The difficulty with this site is that it is mixed. Greasy and aromatic side chains sit among lysines and acids, on exposed strands with polar loops nearby. A binder has to bury oil against oil without leaving a charge unanswered.

The target is a periplasmic protein from Campylobacter concisus, and the binder is a nanobody. Every structure and every binding outcome here is a computed prediction from modeled complexes, not a measurement.

Target sequence: MNKIRFLVMLLFIVCSTYAKDINLTGFYKNEPCNISIEITKNTNKAKYFYKIVDNNQTKSQGYISSIKSNGEGEFYIKFKKIDGMYENGSIVIQNYGNSMNEYNHFEDCDSKYLKFDK

Starting nanobody: QVQLVESGGGLVQAGGSLRLSCAASGNVFGLSTVGWYRQTPGSQRELVATIDNVNSDYAGNTNYVDSVKGRFTISGDNAKNTVYLQMSSLKPEDTAVYYCNLTRVVVSTGGLYDYWGQGTQVTVSS

Predicted complex (target, then binder):
């Protein structure tokens, strides 16, 4: 075996170990607004299921159908109509729009962006 | 750190068209809103158009002020980190300095970065 073939095999191994297997599962809490996001993984379907609870009432739940990565540890996630970002154990979601596109997902919460931590 | 550079302004006759570009240097991925604003001397900046989530696979909602609906189109190209404002059927009252604005969330803090370009002049002659 020549040194070039060994080096190429080593690079493939390194690439595999540096390819990030993201695991979104967990319980994420926004304490100020008493909102939580629980994410579980259905291994049979290789899909994430989410449940968003607002003050002890289920606000939204379903499968996460859309996850997009920038390759640098940031993930865009869509919870039905609610837009979110994941990075390093935290999720931020957009609560409300702007003056040209008004919506409000969590009416009792004043922040435009809501941070959720494990 | 993101820097925004507008381009594509100029002089055009009424009824003409221009395409403005807002090129970003840096990470604009994810929860972001790009807005085009315009300003005439002695007035406040006016929001003209917005696009949310300028990711090509999940193009967000586009929105326009009433005075430009049907004439202006905002769009994005994530591969080029660029947002466009296609302006058609231009009127003298569209004459202004056009600015692009980017608002981007910081996941680690839940806070916002807010960036402005330097502007590009659009002049519509009658």
């Amino acid at each position: 075996m020549n040194k070039i073939r060994f080096l190429v095999m080593l690079l493939f191994i390194v690439c595999s170990t540096y390819a990030k297997d993201i695991n979104l599962t967990g319980f994420y809490k926004n304490e100020p607004c008493n909102i939580s996001i629980e994410i579980t993984k259905n291994t049979n379907k290789a899909k994430y299921f989410y449940k968003i609870v607002d003050n002890n009432q289920t606000k939204s739940q379903g499968y996460i159908s859309s996850i997009k990565s920038n390759g640098e540890g940031e993930f865009y996630i869509k919870f039905k109509k609610i837009d979110g970002m994941y990075e390093n154990g935290s999720i931020v979601i957009q609560n409300y729009g702007n003056s040209m596109n008004e919506y409000n997902h969590f009416e009792d919460c004043d922040s435009k962006y809501l941070k959720f931590d494990k | 750190q993101v820097q925004l550079v507008e381009s594509g302004g100029g002089l055009v006759q009424a009824g003409g068209s221009l395409r403005l570009s807002c090129a970003a240097s840096g990470n604009v991925f994810g929860l972001s809103t790009v807005g085009w604003y315009r300003q005439t001397p002695g007035s406040q900046r006016e929001l003209v158009a917005t696009i949310d989530n300028v990711n090509s696979d999940y193009a967000g909602n586009t929105n326009y002020v009433d005075s430009v609906k049907g004439r202006f189109t905002i769009s994005g190209d994530n591969a080029k980190n660029t947002v466009y404002l296609q302006m058609s059927s231009l009127k003298p009252e569209d004459t202004a300095v056009y600015y692009c604005n980017l608002t981007r969330v910081v996941v680690s803090t839940g806070g916002l970065y807010d960036y402005w370009g330097q502007g590009t002049q659009v002049t519509v002659s009658s």

In the starting model, the binder's Leu31 and Val107 cover target residues such as Met85 and Val92. Binder Asp57 pairs with target Lys68, and binder Arg104 with target Glu74. Each variant below is compared with the incumbent, the best design so far.

### S108K and G110L

Could S108K with G110L, both in CDR3, attach to the target better than before? No, about as before by prediction, so the incumbent stays. Lys108 keeps the backbone hydrogen bond to target Lys115 that Ser108 made. Leu110 packs on Val92 and Lys115, where Gly110 made only slight contact. Asn27's hydrogen bond to Glu74 disappears, which may offset that gain.

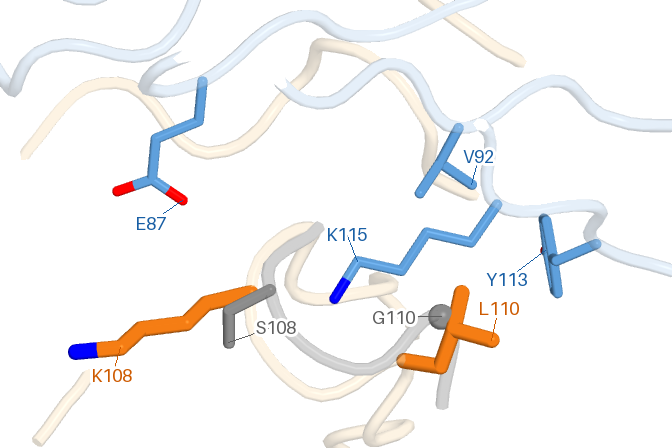
S108K and G110L, with old side chains gray, new ones orange, and target residues Glu87, Val92, Tyr113 and Lys115 blue. In every panel, a dashed line is a polar contact in that particular model; the text goes by what most predictions agree on, which may be fewer bonds.

### D52I and N55T

What do D52I and N55T, both in CDR2, do to predicted binding? The effect is negative, and the incumbent stays. Asp52 only grazes target Asn98 and Asn101, and Asn55 only grazes Lys68. The variant has no reliable modeled pose, and such slight starting contacts don't explain the drop.

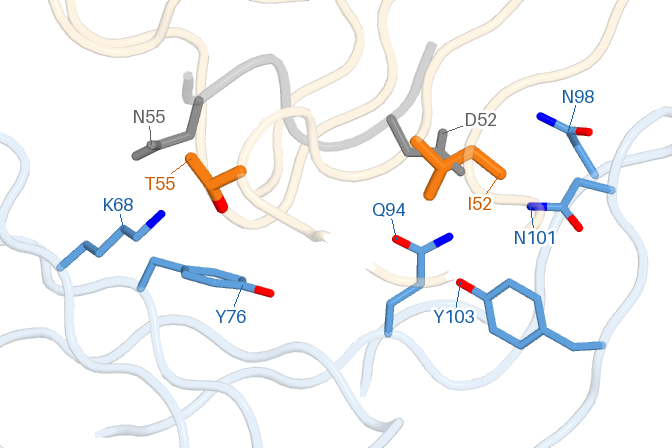
D52I and N55T near target residues Lys68, Tyr76, Gln94, Asn98, Asn101 and Tyr103.

### N27T, L31Y, D57E and S108Q

How does complex formation fare with N27T and L31Y in CDR1, D57E in CDR2 and S108Q in CDR3? It is predicted to be strongly disfavoured, and none of the four is kept. Leu31 had packed among Asp83, Gly84, Met85, Val92, Ile93 and Tyr113, and Asp57 had paired with Lys68. No dependable pose replaces these contacts. Tyrosine's extra size at 31 may be part of the trouble, but the edits came together.

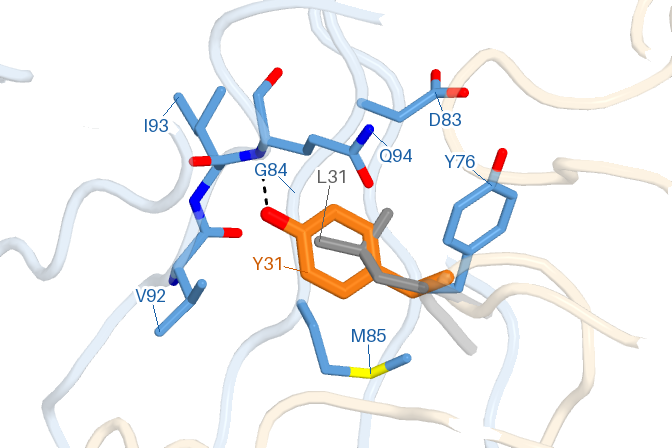
L31Y beside target residues Tyr76, Asp83, Gly84, Met85, Val92, Ile93 and Gln94.

### T50D, D52R, D57I and V107Y

Does the binder attach better after T50D, D52R and D57I in CDR2 and V107Y in CDR3? No, far less well by prediction, and the incumbent stands. Val107 had packed on Met85, Glu87, Ser90 and Val92, while Asp57 had paired with Lys68. Uncharged Ile57 cannot keep that salt bridge, a likely contributor, though the variant doesn't separate the four edits.

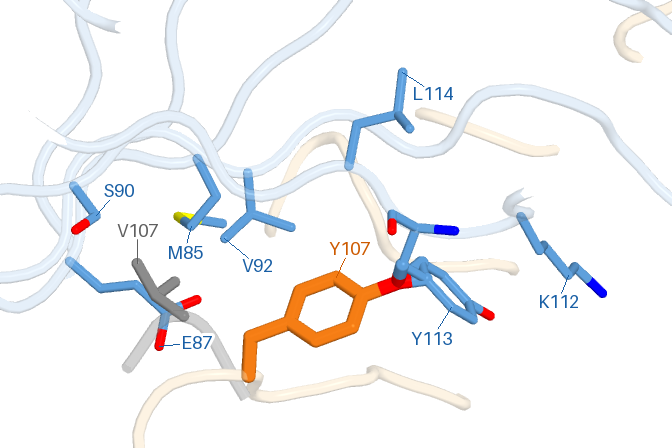
V107Y beside target residues Met85, Glu87, Ser90, Val92, Lys112, Tyr113 and Leu114.

### G26D, N27Y, V28T and G110L

What is the effect of G26D, N27Y and V28T in CDR1, with G110L in CDR3? Strongly positive, by prediction, and all four edits carry forward. Tyr27 trades the old hydrogen bond to Glu74 for packing on target Asn70 and Glu72. Thr28, idle as valine, now packs on Asn70 and bonds to it backbone to backbone. Leu110 again packs on Val92 and Lys115.

The binder also shifts, and the unedited Asp52 gains hydrogen bonds to Gln94 and the backbone of Asn98. Tyr27's broad aromatic face probably helps, but the credit belongs to the set.

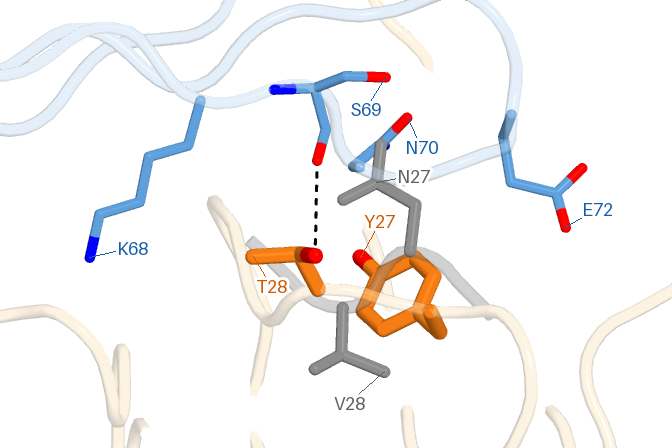
N27Y and V28T near target residues Lys68, Ser69, Asn70 and Glu72, with the old binder laid onto the new pose.

### Y27K and L31F

Would Y27K and L31F, both in CDR1, favour complex formation? It is predicted to be strongly disfavoured, so Tyr27 and Leu31 stay. Lys27 loses the packing on Asn70 and Glu72, perhaps because it has no aromatic ring. Phe31 still packs on much of the same greasy patch. The pose moves again, and Asp52 loses its bond to the backbone of Asn98.

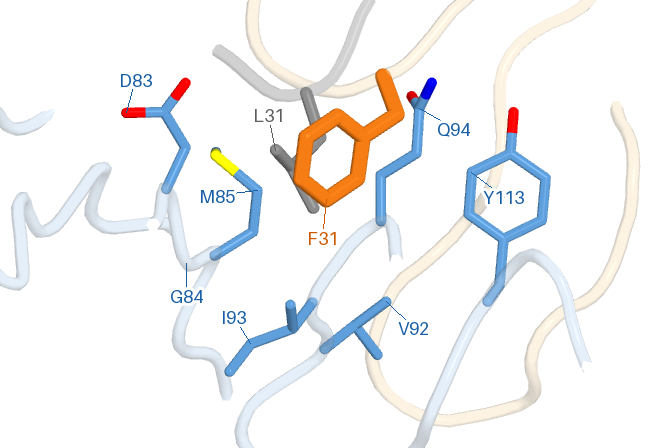
L31F beside target residues Asp83, Gly84, Met85, Val92, Ile93, Gln94 and Tyr113.

### G30I, Y58E, V105T and Y115F

Is the binder better off with G30I in CDR1, Y58E in CDR2, and V105T and Y115F in CDR3? No, it is predicted to attach far less well, and nothing is kept. Tyr58 had packed on target Lys81 and Tyr103, and Val105 on Tyr113. Glu58 could in principle attract Lys81, but it lacks the ring to stack against Tyr103. With no trustworthy pose, the blame can't be divided.

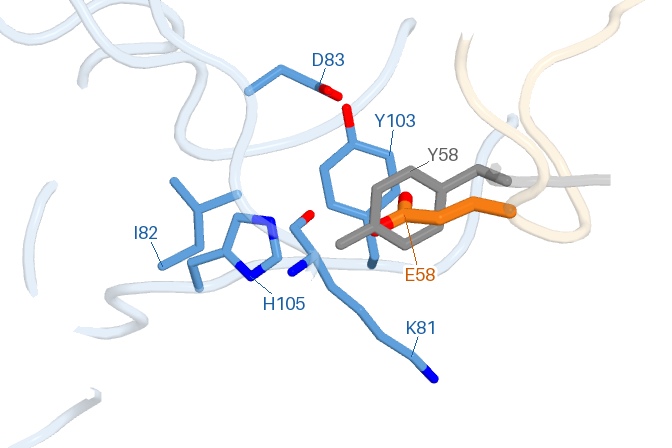
Y58E near target residues Lys81, Ile82, Asp83, Tyr103 and His105, with the variant laid onto the earlier design's pose.

### S32G, N55I, V105P and S108F

What do S32G in CDR1, N55I in CDR2, and V105P and S108F in CDR3 do together? The predicted effect is positive, and all four become part of the incumbent. Ile55 packs on Tyr76 and Asp83, where Asn55 reached only Tyr76, and its backbone bonds to Lys78. Gly32 gains a backbone hydrogen bond to Tyr113. Pro105 still packs on Tyr113, and Phe108 keeps the backbone bond to Lys115. The greasier Ile55 plausibly helps against Tyr76, though no edit is isolated.

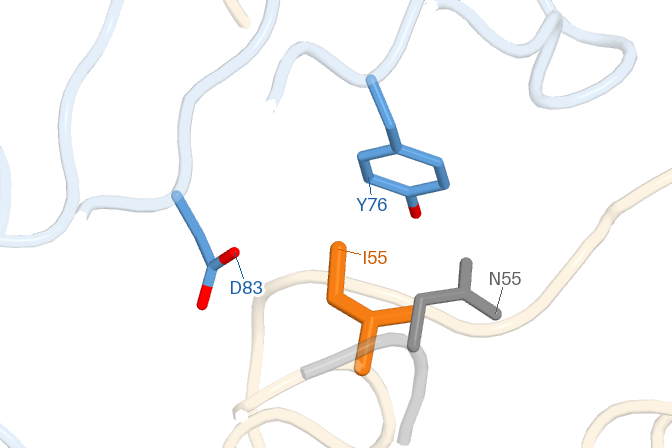
N55I beside target residues Tyr76 and Asp83.

### D26G, Y27N, T28I and P105V

How does complex formation respond to D26G, Y27N and T28I in CDR1, with P105V in CDR3? It is predicted to be strongly disfavoured, and the incumbent stays. Asn27 holds on to Asn70 but loses Glu72 and the hydrogen bond to Tyr76. Ile28 drops Thr28's contacts with Asn70 and Tyr76, while Val105 still packs on Tyr113. The smaller, non-aromatic Asn27 probably covers less of the target.

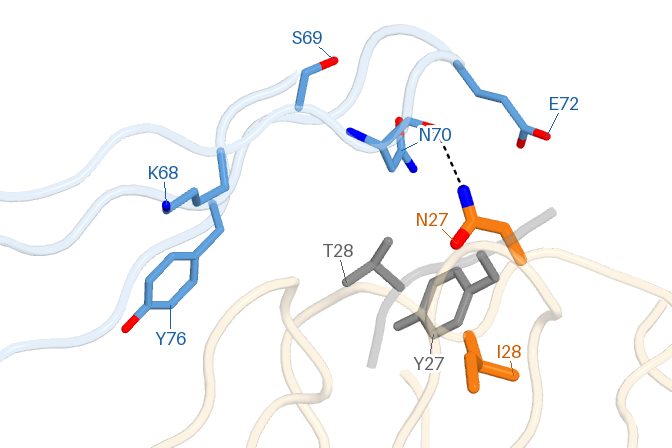
Y27N and T28I near target residues Lys68, Ser69, Asn70, Glu72 and Tyr76.

### L31V, D52V, Y58M and L110I

Do L31V in CDR1, D52V and Y58M in CDR2, and L110I in CDR3 improve attachment? No, the prediction is far worse, and none is adopted. In the incumbent, Asp52 forms a salt bridge with target Lys112 and hydrogen bonds to Gln94 and the backbone of Asn98. Valine can do none of this, which is a likely part of the loss. The model gives no clear pose for the variant.

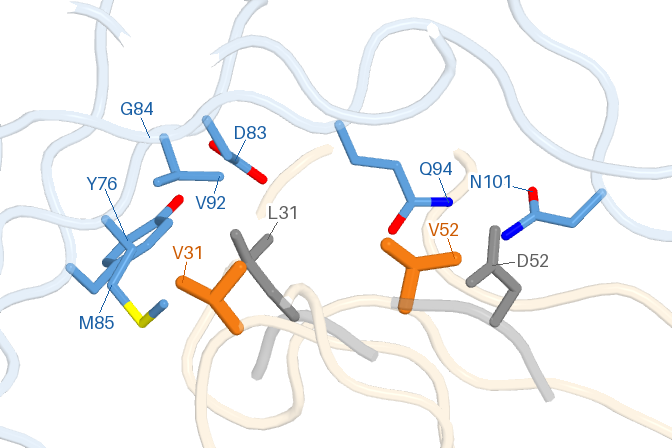
L31V and D52V near target residues Tyr76, Asp83, Gly84, Met85, Val92, Gln94 and Asn101.

### Y27R, L31Y, D52M and N53Y

And the effect of Y27R and L31Y in CDR1, with D52M and N53Y in CDR2? Strongly negative, by prediction, so the incumbent is unchanged. All four positions were working: Tyr27 on Asn70, Glu72 and Tyr76, Leu31 on the greasy patch, Asp52 on Lys112, and Asn53 on Asp83 and Gln94. Met52 carries no charge to answer Lys112, but any of the four could contribute.

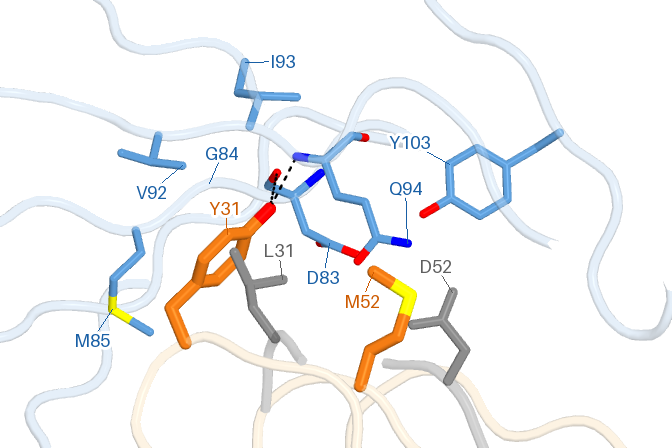
L31Y and D52M near target residues Asp83, Gly84, Met85, Val92, Ile93, Gln94 and Tyr103.

### D52Y and N53K

What happens to complex formation with just D52Y and N53K, neighbours in CDR2? It is predicted to be strongly disfavoured, and both edits are dropped. Lys53 might have suited target Asp83, where Asn53 forms a hydrogen bond. But Tyr52 gives up the negative charge facing Lys112, which may outweigh that. Again, no reliable pose emerges.

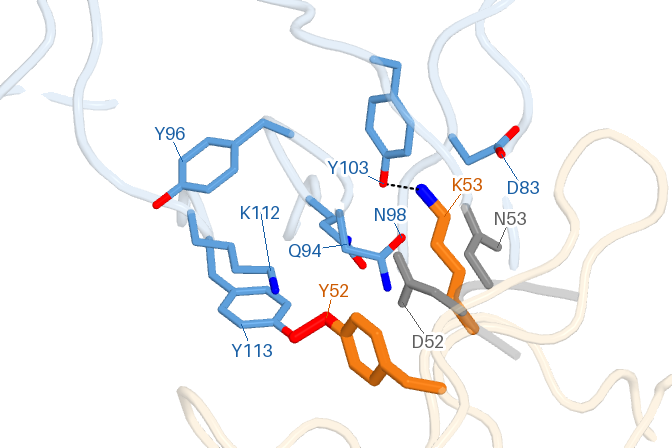
D52Y and N53K near target residues Asp83, Gln94, Tyr96, Asn98, Tyr103, Lys112 and Tyr113.

### Y27N and P105V

Does the binder attach better with Y27N in CDR1 and P105V in CDR3? No, far less well by prediction, and the incumbent holds. Val105 also sat in an earlier incumbent that did well, so suspicion leans towards losing Tyr27's aromatic ring, which packs on Asn70 and Glu72. That remains an inference, since the two edits were not separated.

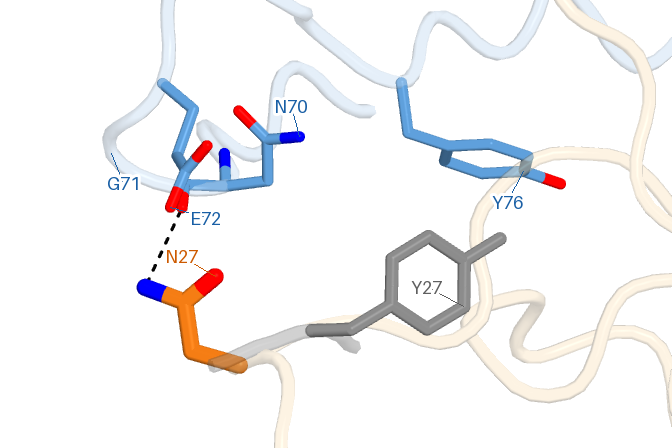
Y27N near target residues Asn70, Gly71, Glu72 and Tyr76.

### F29H, G30Y, D57E and L110T

What is the effect of F29H and G30Y in CDR1, D57E in CDR2 and L110T in CDR3? Strongly negative, as predicted, and none is kept. Leu110 packs on Val92, Tyr113 and Lys115, and the smaller, more polar Thr110 should cover them less well. Glu57 keeps the charge that Asp57 offers Lys78, but no clear pose shows whether the pairing survives.

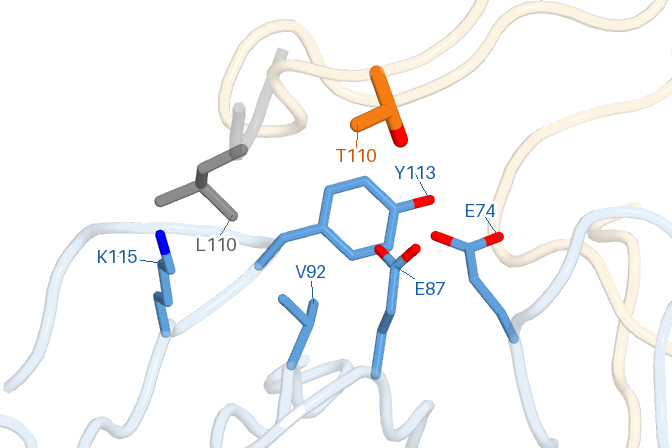
L110T near target residues Glu74, Glu87, Val92, Tyr113 and Lys115, with the variant laid onto the earlier design's pose.

### G30F and S56L

Is complex formation helped by G30F in CDR1 and S56L in CDR2? It is predicted to be strongly disfavoured, so both glycine and serine stay. Gly30 lies against the target and bonds to Tyr76 through its backbone, while Ser56 makes only light contact. A bulky ring at 30 may crowd that approach, though S56L could share the blame.

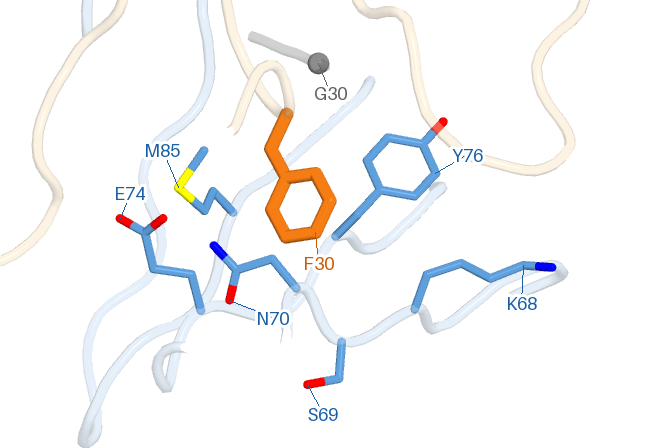
G30F near target residues Lys68, Ser69, Asn70, Glu74, Tyr76 and Met85.

### N53S, P105G, F108L and L110V

Could N53S in CDR2, with P105G, F108L and L110V in CDR3, give better attachment? No, the model expects far worse, and the incumbent remains. Asn53 bonds to Asp83 and Gln94 and packs on Gln94. Serine is polar too, but shorter, so it may not reach both. Pro105 and Leu110 also lose side-chain bulk, leaving the cause open.

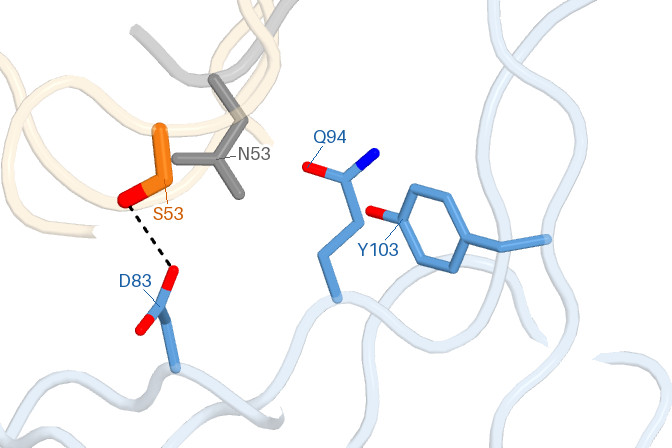
N53S near target residues Asp83, Gln94 and Tyr103.

### Y27N, D52A, L110G and Y113K

What do Y27N in CDR1, D52A in CDR2, and L110G and Y113K in CDR3 do to binding? The predicted effect is strongly negative, and nothing carries forward. Here the contacts are visible: Ala52 loses the salt bridge to Lys112 and merely grazes Gln94 and Asn98. Asn27 and Gly110 keep only faint contact, and binder residue 113 touches nothing before or after. Losing the charge at 52 probably matters, alongside the lost packing.

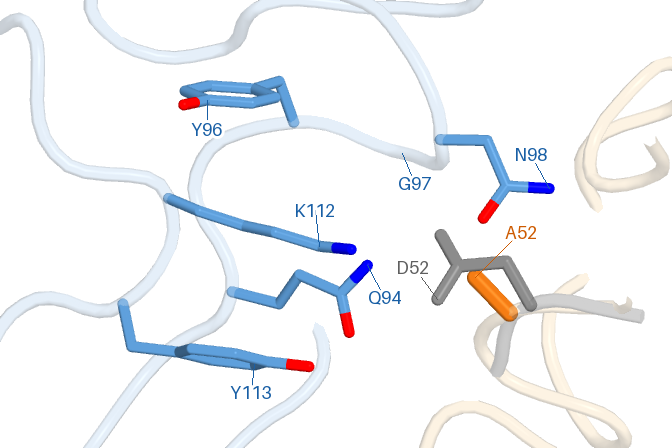
D52A near target residues Gln94, Tyr96, Gly97, Asn98, Lys112 and Tyr113.

### V54I and F108S

How does complex formation fare with V54I in CDR2 and F108S in CDR3? It is predicted to be favoured, and both edits join the incumbent. Ser108 makes the same backbone hydrogen bond to Lys115 as Phe108, and residue 54 has no steady target contact either way. The contacts therefore don't explain the gain.

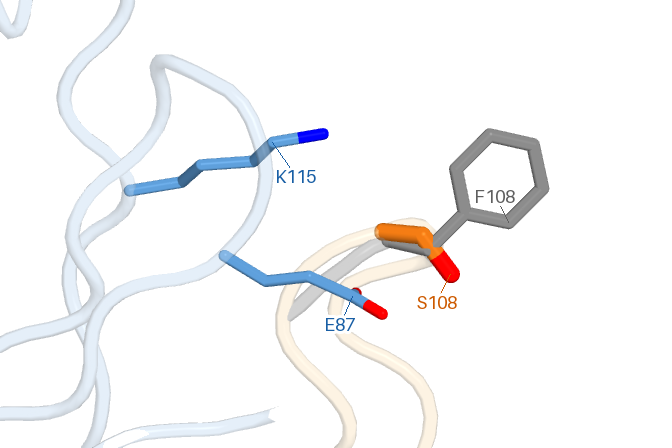
F108S near target residues Glu87 and Lys115.

### What this target wants from a binder

This last variant is the overall best, predicted to be far better than the start.

Final nanobody: QVQLVESGGGLVQAGGSLRLSCAASDYTFGLGTVGWYRQTPGSQRELVATIDNIISDYAGNTNYVDSVKGRFTISGDNAKNTVYLQMSSLKPEDTAVYYCNLTRPVVSTLGLYDYWGQGTQVTVSS

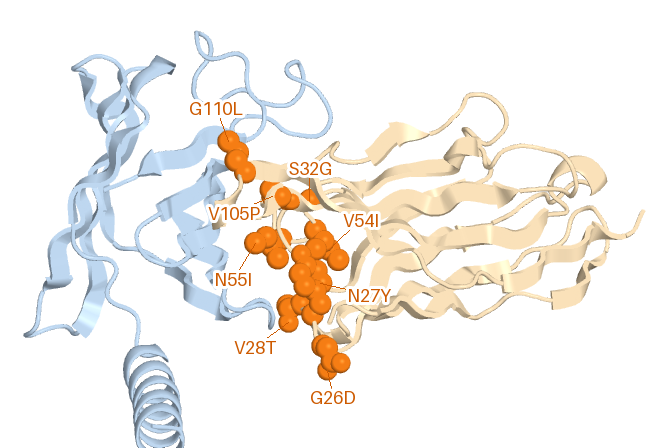
The whole final complex, with the target pale blue, the binder pale orange, and side chains that differ from the start as orange spheres.

The predictions favor an aromatic Tyr27 over Asn70 and Glu72, beside a small, polar Thr28. Lysine, arginine and asparagine at 27 all appear in losing variants of the improved design, though always with other edits.

In CDR2, the predictions favor an acid at 52, facing Lys112. Every replacement tried there lost, and none kept the negative charge. Asn53 suits Asp83 and Gln94, Ile55 suits Tyr76, and Tyr58 covers Lys81 and Tyr103. Asp57 offers a charge to a lysine; the losses with Glu57 came in crowded variants, so they don't settle whether the longer acid is tolerated.

For the greasy patch, keep Leu31, Val107 and Leu110. Larger or smaller side chains at 31 came only with losses, as did every replacement of Leu110 after it was adopted. Keep Gly30 small as well. Position 108 is more forgiving, since its contact runs through the backbone.

Above all, avoid removing the charge at 52, stripping the ring from 27 or adding bulk at 30. Most of these edits were tested in company, so these are leanings from predictions, not proven rules.